An aspartate on one helix of the target, a four helix bundle protein from Flavobacterium, is the landmark of this site: the starting nanobody lays its CDR3 backbone against it. Every structure and outcome here is a computed prediction, and real binding may differ.

Target: MDKEQWQNLYNLFDRTHSDFLLAYPQYRNGKNQKIRDTATREMDNAIRTADFNIRRNKEVYELITGGENVSDYGRTIIYEEFTRYNYFGDDMAKLLVLIKDKISQFK

Starting nanobody: DVQLVESGGGLVQPGGSLRLSCAASGFTDSIIIMSWFRQAPGKEREFIGAIRVSDDRTYYAVSEKGRFTISRDNSKNTLYLQMNSLRPEDTAVYYCAAILRYNIGARRGRLYYWGQGTLVTVSS

Folding the sequences together gives this model.
């Protein structure tokens, strides 16, 4: 992928990350079930969007997975926990760092 | 390294209005979300609402009430909370909070950077 493609993915993941974090307090502290359910749906949508874009972009998946040794896997991001609400925020923050580093490698 | 300082709290009569401010300083370029919380005596901290810095999209805990409005001055890195039709049950310490883009702290229980709070008392 070229620099512009990496930048577009960065912007997508940055938005997805902030969408999740914007809803998170209502998931934790919403006054009634309707409010908590709405927050949960927004958080689930963010996770689903991030997961879809990781899977359809091989270079992003490889960046997350750290490469060749599947058995020692999880060095940068524990992908199996990516969909868990308590870990998604931190895992997305790590992904954004990795993509920004990738972008910085272009001229 | 972000610092948040709330101001504008004080004593107000029921039915009155008050505008709180939160000034952000330090490395503010990393702030992605700014939020208001409050904590009444003997109660847990309560989320009021949040604003996304990139596009000013707001998200409120109590959507049907409409008494509180969150806004921001981008040029001053200042978050506002406009409170109208105040009631005695709105008496609380009001906190500003920020989430930073690269903060890897939620697993350690620190998602937010917090201000020191400003006291709002609604009483006759």
């Amino acid at each position: 992928m070229d620099k512009e493609q990496w930048q577009n993915l960065y912007n997508l993941f940055d938005r997805t990350h902030s969408d999740f974090l914007l809803a998170y307090p209502q998931y934790r502290n919403g006054k009634n079930q309707k409010i908590r359910d709405t927050a949960t749906r927004e958080m689930d949508n963010a996770i689903r969007t991030a997961d879809f874009n990781i899977r359809r972009n091989k270079e992003v998946y490889e960046l997350i997975t750290g490469g060749e040794n599947v058995s020692d896997y999880g060095r940068t991001i524990i992908y199996e926990e990516f969909t868990r609400y308590n870990y998604f925020g931190d895992d997305m923050a790590k992904l954004l760092v990795l993509i920004k580093d990738k972008i910085s490698q272009f001229k | 390294d972000v610092q948040l300082v709330e101001s504008g709290g004080g004593l107000v009569q029921p039915g009155g209005s008050l505008r709180l401010s939160c000034a952000a300083s330090g490395f503010t370029d990393s702030i992605i979300i700014m939020s208001w919380f409050r904590q009444a005596p003997g109660k847990e901290r309560e989320f009021i609402g949040a604003i996304r810095v990139s596009d000013d999209r707001t998200y409120y805990a109590v959507s049907e009430k409409g008494r509180f409005t969150i806004s921001r001055d981008n040029s001053k890195n200042t978050l506002y909370l406009q409170m109208n039709s105040l009631r005695p049950e709105d008496t609380a310490v009001y906190y500003c909070a920020a989430i930073l883009r690269y903060n890897i702290g939620a697993r350690r229980g620190r998602l937010y950077y917090w201000g020191q709070g400003t006291l709002v008392t609604v009483s006759s």

Numbering runs sequentially along each chain, with no antibody scheme. That aspartate is target D90. The site also includes a hydrophobic patch at target L21 and L22, beside the charged D14, R15 and D19. Each step makes its substitutions in the best design so far.

The first step combines I33R in CDR1 with D55P and Y59L in CDR2. I33 rests on target L21 and L22, D55 forms a salt bridge with target R15, and Y59 covers target L22, A23 and Q26 while hydrogen bonding to E42. Against the start, predicted binding is far worse. No reliable pose emerges, so new contacts are unknown, but putting a charge against leucines while removing polar partners is plausibly costly.

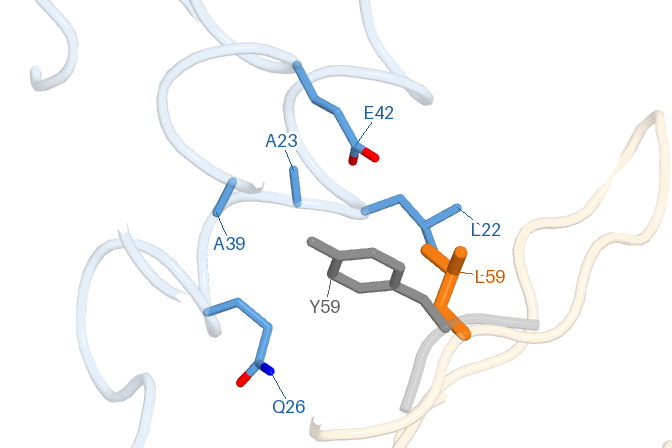
Y59L is overlaid on the earlier pose near target L22, Q26 and E42, with the old side chain gray, the new one orange and target residues blue. Only one of the repeated predictions is pictured each time, with dashes for its possible hydrogen bonds; the discussion ignores those that don't recur across predictions.

Next come R52K in CDR2 and I104Q and A106L in CDR3. R52 hydrogen bonds to target S18 and pairs with D19, I104 lies against target D90 and K94, and the A106 backbone bonds to D90. Together they are predicted to loosen binding sharply. The placement is uncertain, though lysine may keep arginine's charge without matching its hydrogen bonding geometry.

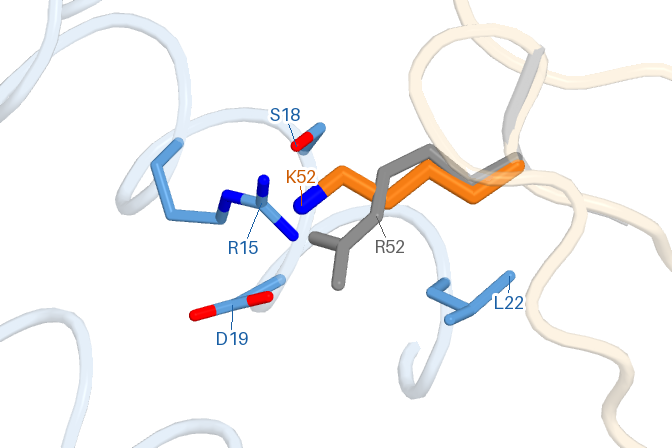
R52K is laid onto the earlier pose beside target R15, S18 and D19.

D55G, with R101E and R107G in CDR3, replaces residues that form salt bridges to target R15, D14 and D91, respectively. The expected effect is strongly unfavorable. There is no dependable structure to inspect, but all those charge pairs are removed, and E101 could repel target D14.

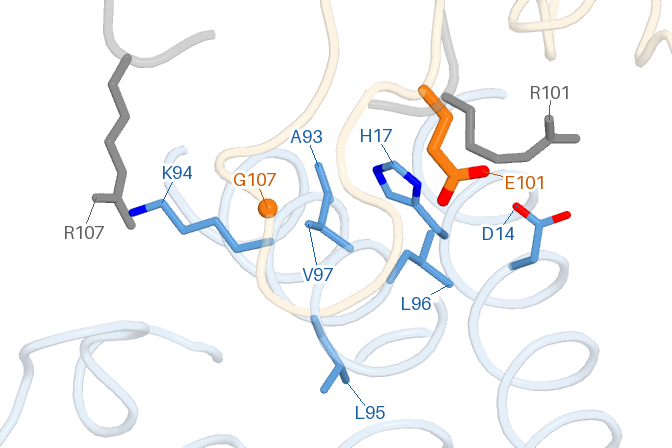
R101E and R107G appear on the earlier pose with target D14, H17 and K94.

Step four tries R52K, D55N and I104F, changing the partners of target D19, R15 and the D90/K94 surface. Its computed binding is far worse than the start's. Asparagine lacks the charge to pair with target R15, so weaker CDR2 contacts are one possible cause.

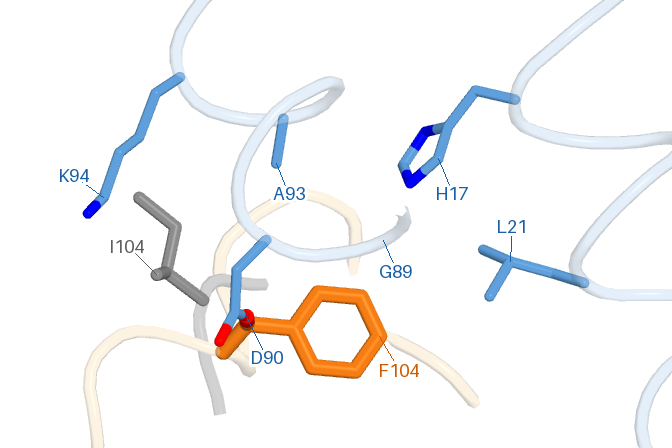
I104F is shown among target H17, L21, D90 and K94.

I33L, D55F and I104L swap leucine for the isoleucines on target L21/L22 and D90/K94, and put a ring opposite target R15. The set is modelled to weaken binding greatly, leaving no clear pose. The missing salt bridge may be responsible, although leucine's different branching could matter too.

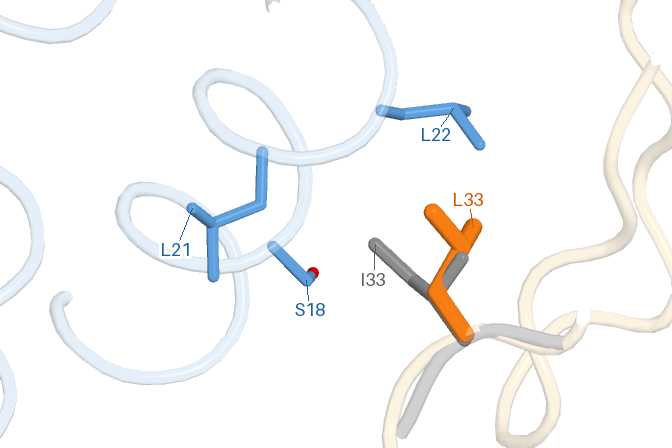
I33L is superimposed on the earlier pose by target S18, L21 and L22.

I33V, R101G and R107F alter the contacts with the target's leucine patch, D14 and Y87/D91. The predicted effect is heavily unfavorable. With the docking unresolved, I can only suspect the loss of arginines that face acidic residues.

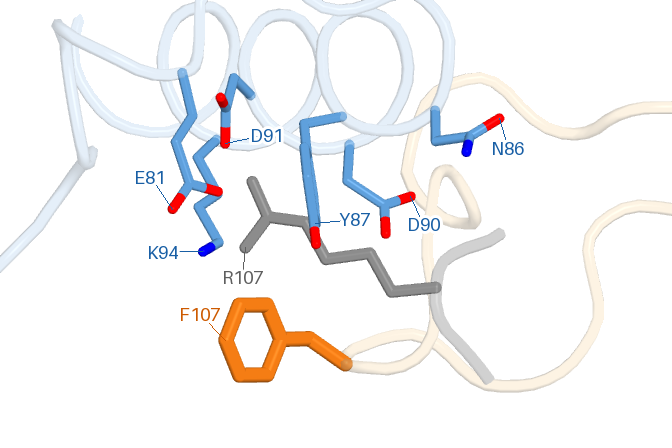
R107F is set on the earlier pose near target Y87, D90 and D91.

I33W alone enlarges the side chain that sits on target L21 and L22. Compared with the start, modelled binding is far worse. No convincing complex forms, which suggests that this spot, although hydrophobic, lacks room for an indole.

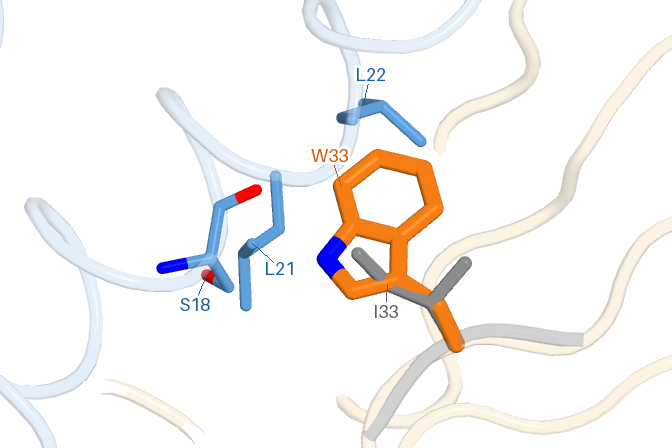
I33W is overlaid on the earlier pose against target S18, L21 and L22.

Step eight brings I32F, Y102V and I104H. I32 in CDR1 grazes target H17 and L21, Y102 in CDR3 bonds to target Y10 and lies on L96 and V97, and I104 meets target D90 and K94. The combination is expected to loosen binding severely. Its geometry is unsettled, but valine has neither tyrosine's reach nor its hydroxyl, a likely handicap.

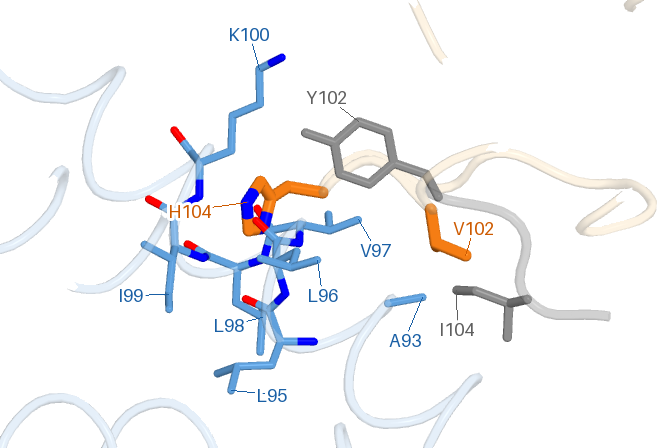
Y102V and I104H are placed on the earlier pose near target A93, L96 and V97.

D55Q, Y102V and R107F replace the polar partners of target R15, Y10 and D91. The computed effect is very unfavorable, with no trustworthy pose. Losing polar contacts in CDR2 and CDR3 together may leave too little to orient the nanobody.

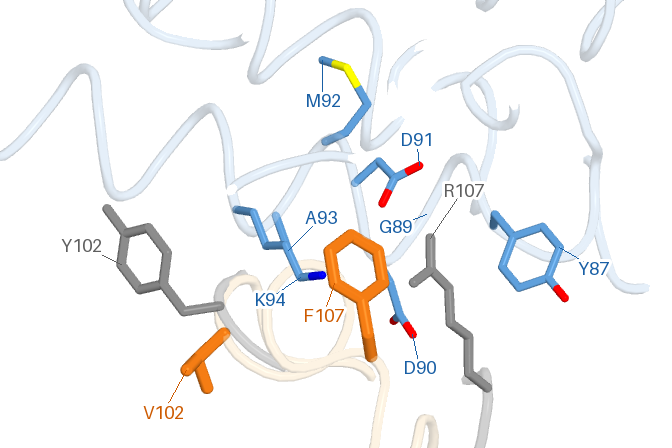
R107F and Y102V appear on the earlier pose with target Y87, D91 and A93.

R52K, Y102T and R107F change residues that reach target S18/D19, Y10 and D91. Predicted binding is far worse than the start's, and the pose is doubtful. Threonine has a hydroxyl, but probably holds it too near the backbone to stand in for tyrosine.

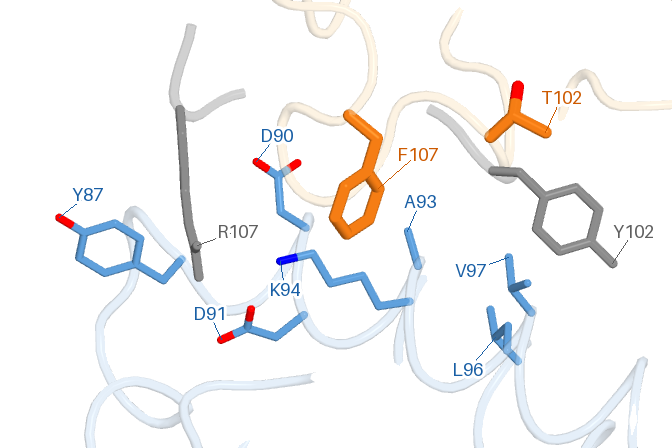
R107F and Y102T are laid onto the earlier pose by target Y87, D91, L96 and V97.

R101W by itself replaces the arginine that lies against target D14 and pairs with its charge. This substitution is predicted to weaken binding drastically. Without a settled pose, I cannot separate the lost salt bridge from the added bulk.

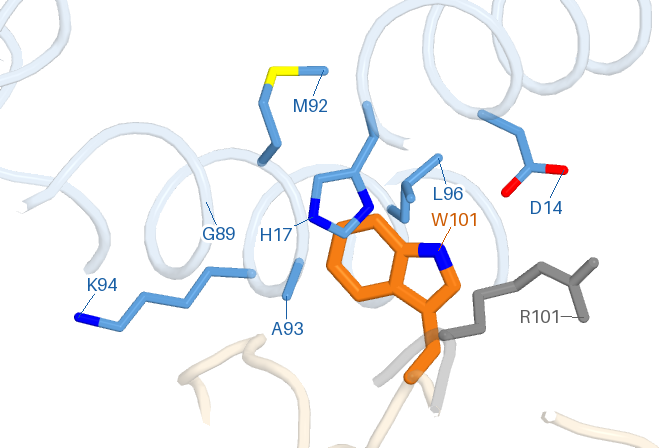
R101W is superimposed on the earlier pose near target D14, H17 and A93.

D55S, Y59T and R107K shorten the side chains facing target R15, L22/E42 and Y87/D91. The modelled effect is strongly unfavorable. Keeping a hydroxyl or a positive charge may not make up for lost reach, and serine also gives up the charge that suits target R15.

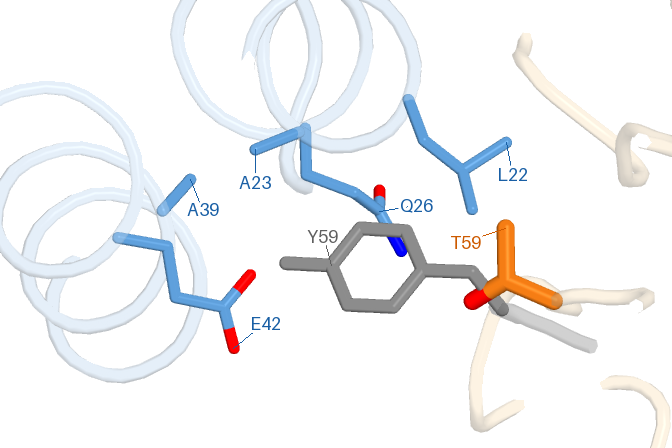
Y59T is shown with target L22, A23, Q26 and E42.

Step thirteen joins R52K, R101Q and Y102V, at the contacts with target D19, D14 and Y10. Computed binding falls far below the start's. No firm placement results, and any of these altered polar contacts could be responsible.

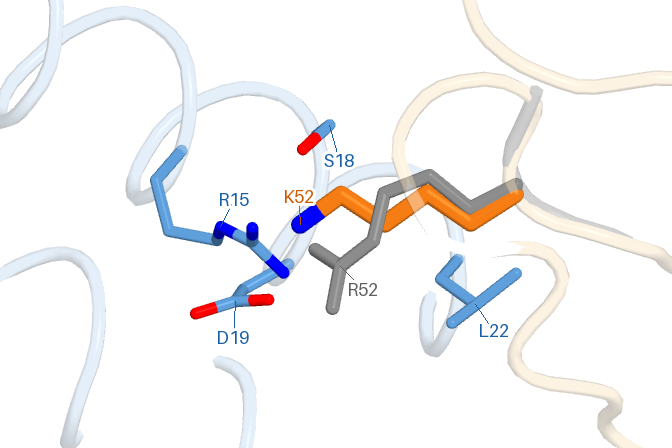
R52K is set on the earlier pose among target R15, S18, D19 and L22.

S54I and R57K in CDR2 come with Y112L in CDR3. S54 and Y112 only brush target R15 and P25, respectively, while R57 leans on target L22. The set is expected to loosen binding greatly. It yields no reliable pose, and these modest contacts do not explain so large a loss.

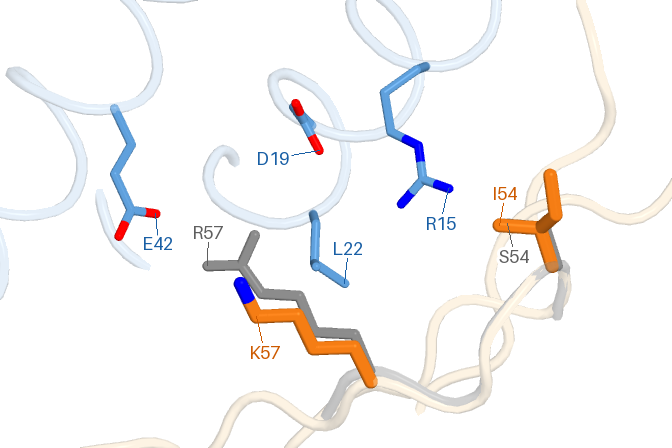
S54I and R57K are overlaid on the earlier pose near target R15, D19 and L22.

R52K, N103S and I104T follow. R52 holds target S18 and D19, N103 in CDR3 skims target D90 and A93, and I104 rests on target D90 and K94. The predicted effect is again very unfavorable, so the start remains the best design so far. R52K has now accompanied several large losses, which makes it a suspect, though it has not been isolated.

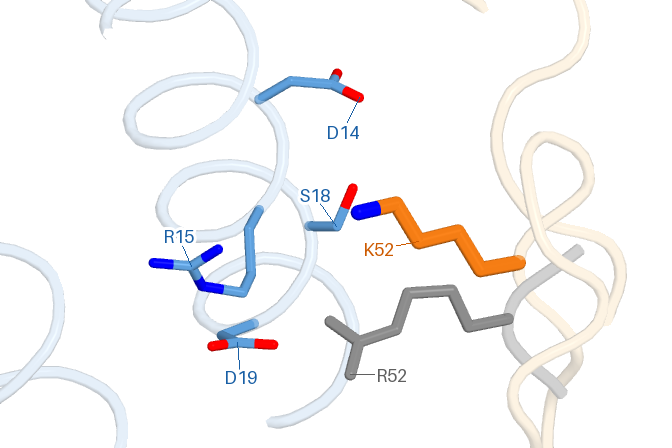
R52K is shown beside target D14, R15, S18 and D19.

N103A, I104F and A106L all fall in the CDR3 stretch around target D90, which N103 lightly touches, I104 lies against and A106 bonds through its backbone. Against the start, predicted binding is better, and all three substitutions carry forward.

A103 has no steady target contact, F104 turns to target H17 and L21, and L106 keeps the backbone bond while reaching target Y24, N86 and G89. Elsewhere, binder R57 trades target L22 for a salt bridge with D19, and binder R52 picks up L22. Added nonpolar packing may explain the gain, but no single substitution can claim it. I104F and A106L each appeared earlier in losing sets containing R52K, so a poor combination need not condemn every member.

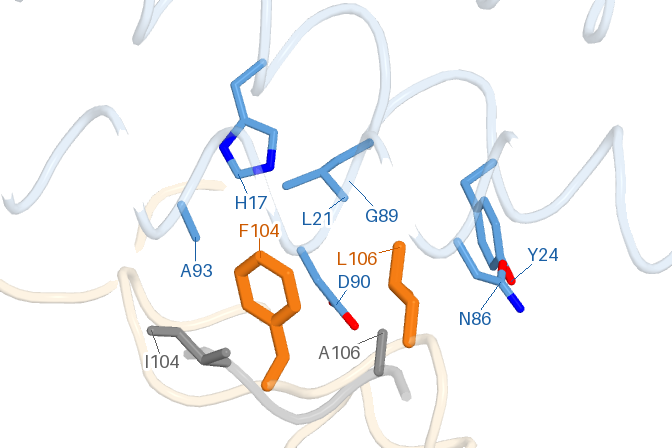
A106L and I104F are shown with target H17, L21, Y24, N86 and D90.

On this new background, R52W replaces the arginine that bonds to target S18 and the R15 backbone, pairs with D19 and touches L22. It is predicted to loosen binding sharply, with no credible pose. Tryptophan probably cannot reproduce that polar network, which seems worth the cost of holding an arginine near the positive charge of target R15.

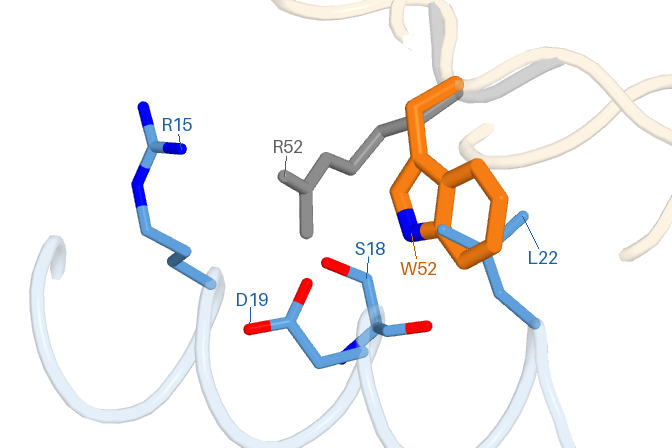
R52W is laid onto the earlier pose by target R15, S18, D19 and L22.

F104T puts a small polar side chain in place of the ring on target H17 and L21. The computed effect is favorable, making this the best design so far. T104 lies against target D90 and K94, as the original isoleucine did. Binder F37, in the framework, also gains contact with target P25, and binder Y102 with target K100. Threonine branches like isoleucine, and its polarity may suit that charged surface, although this step shows only an advantage over phenylalanine.

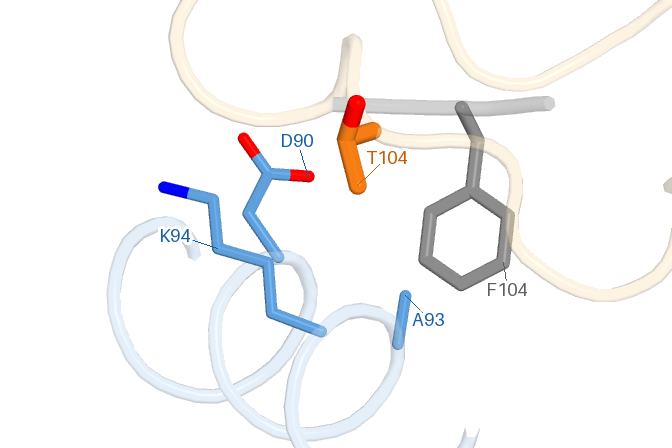
F104T is shown near target D90, A93 and K94, with the old binder laid onto the new pose.

I32Q, R52G and I99V change a light touch on target L21, the network around target S18 and D19, and a firmer CDR3 contact with L21. Compared with the best design so far, modelled binding is far worse. Q32 gains hydrogen bonds to target D14, H17 and S18, but G52 and V99 hardly reach target L22 and L21. The new bonds apparently cannot repay the lost arginine contacts and thinner packing.

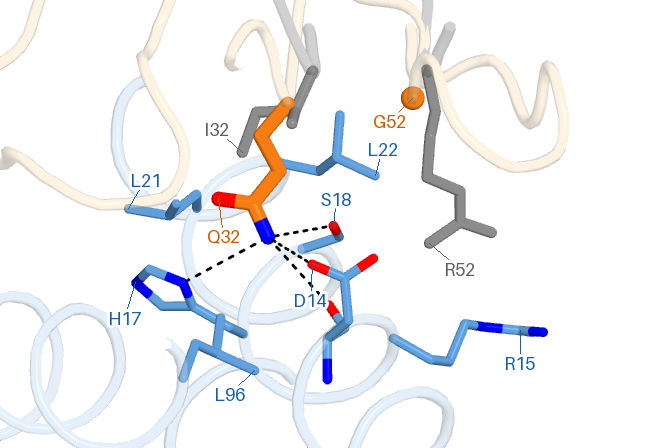
I32Q and R52G are shown with target D14, H17, S18, D19 and L22.

The overall best comes from step eighteen. It carries N103A, I104T and A106L relative to the start and is predicted to bind far better, with a confidently modelled interface.

Final nanobody: DVQLVESGGGLVQPGGSLRLSCAASGFTDSIIIMSWFRQAPGKEREFIGAIRVSDDRTYYAVSEKGRFTISRDNSKNTLYLQMNSLRPEDTAVYYCAAILRYATGLRRGRLYYWGQGTLVTVSS

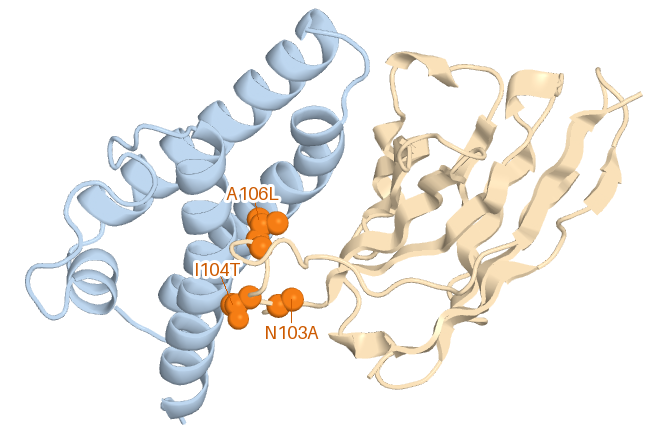
The whole final complex has the target in pale blue and the binder in pale orange, with the side chains changed by N103A, I104T and A106L as orange spheres.

For this target, the predictions favor a binder that matches the charged patch: R101 for target D14, D55 for target R15, and R52 and R57 for target D19. Beside it, they favor aliphatic I33, I99 and L111 on target L21, and aromatic Y59, F37 and F47 along target L22 to Q26. In CDR3, the favored arrangement has Y102 reaching target Y10, L96 and V97, and the backbone of residues 105 to 107 bonding to target D90, which now also pairs with binder R107. The room for improvement appears around that aspartate, with a small residue at 103, threonine at 104 and leucine at 106 favored as a set.

The clearest things to avoid are tryptophans at binder positions 33, 52 and 101, each a large predicted loss alone. The predictions also disfavor removing the salt bridges, shortening binder Y59 or Y102, or treating lysine as a substitute for arginine, though that evidence comes mostly from combined substitutions.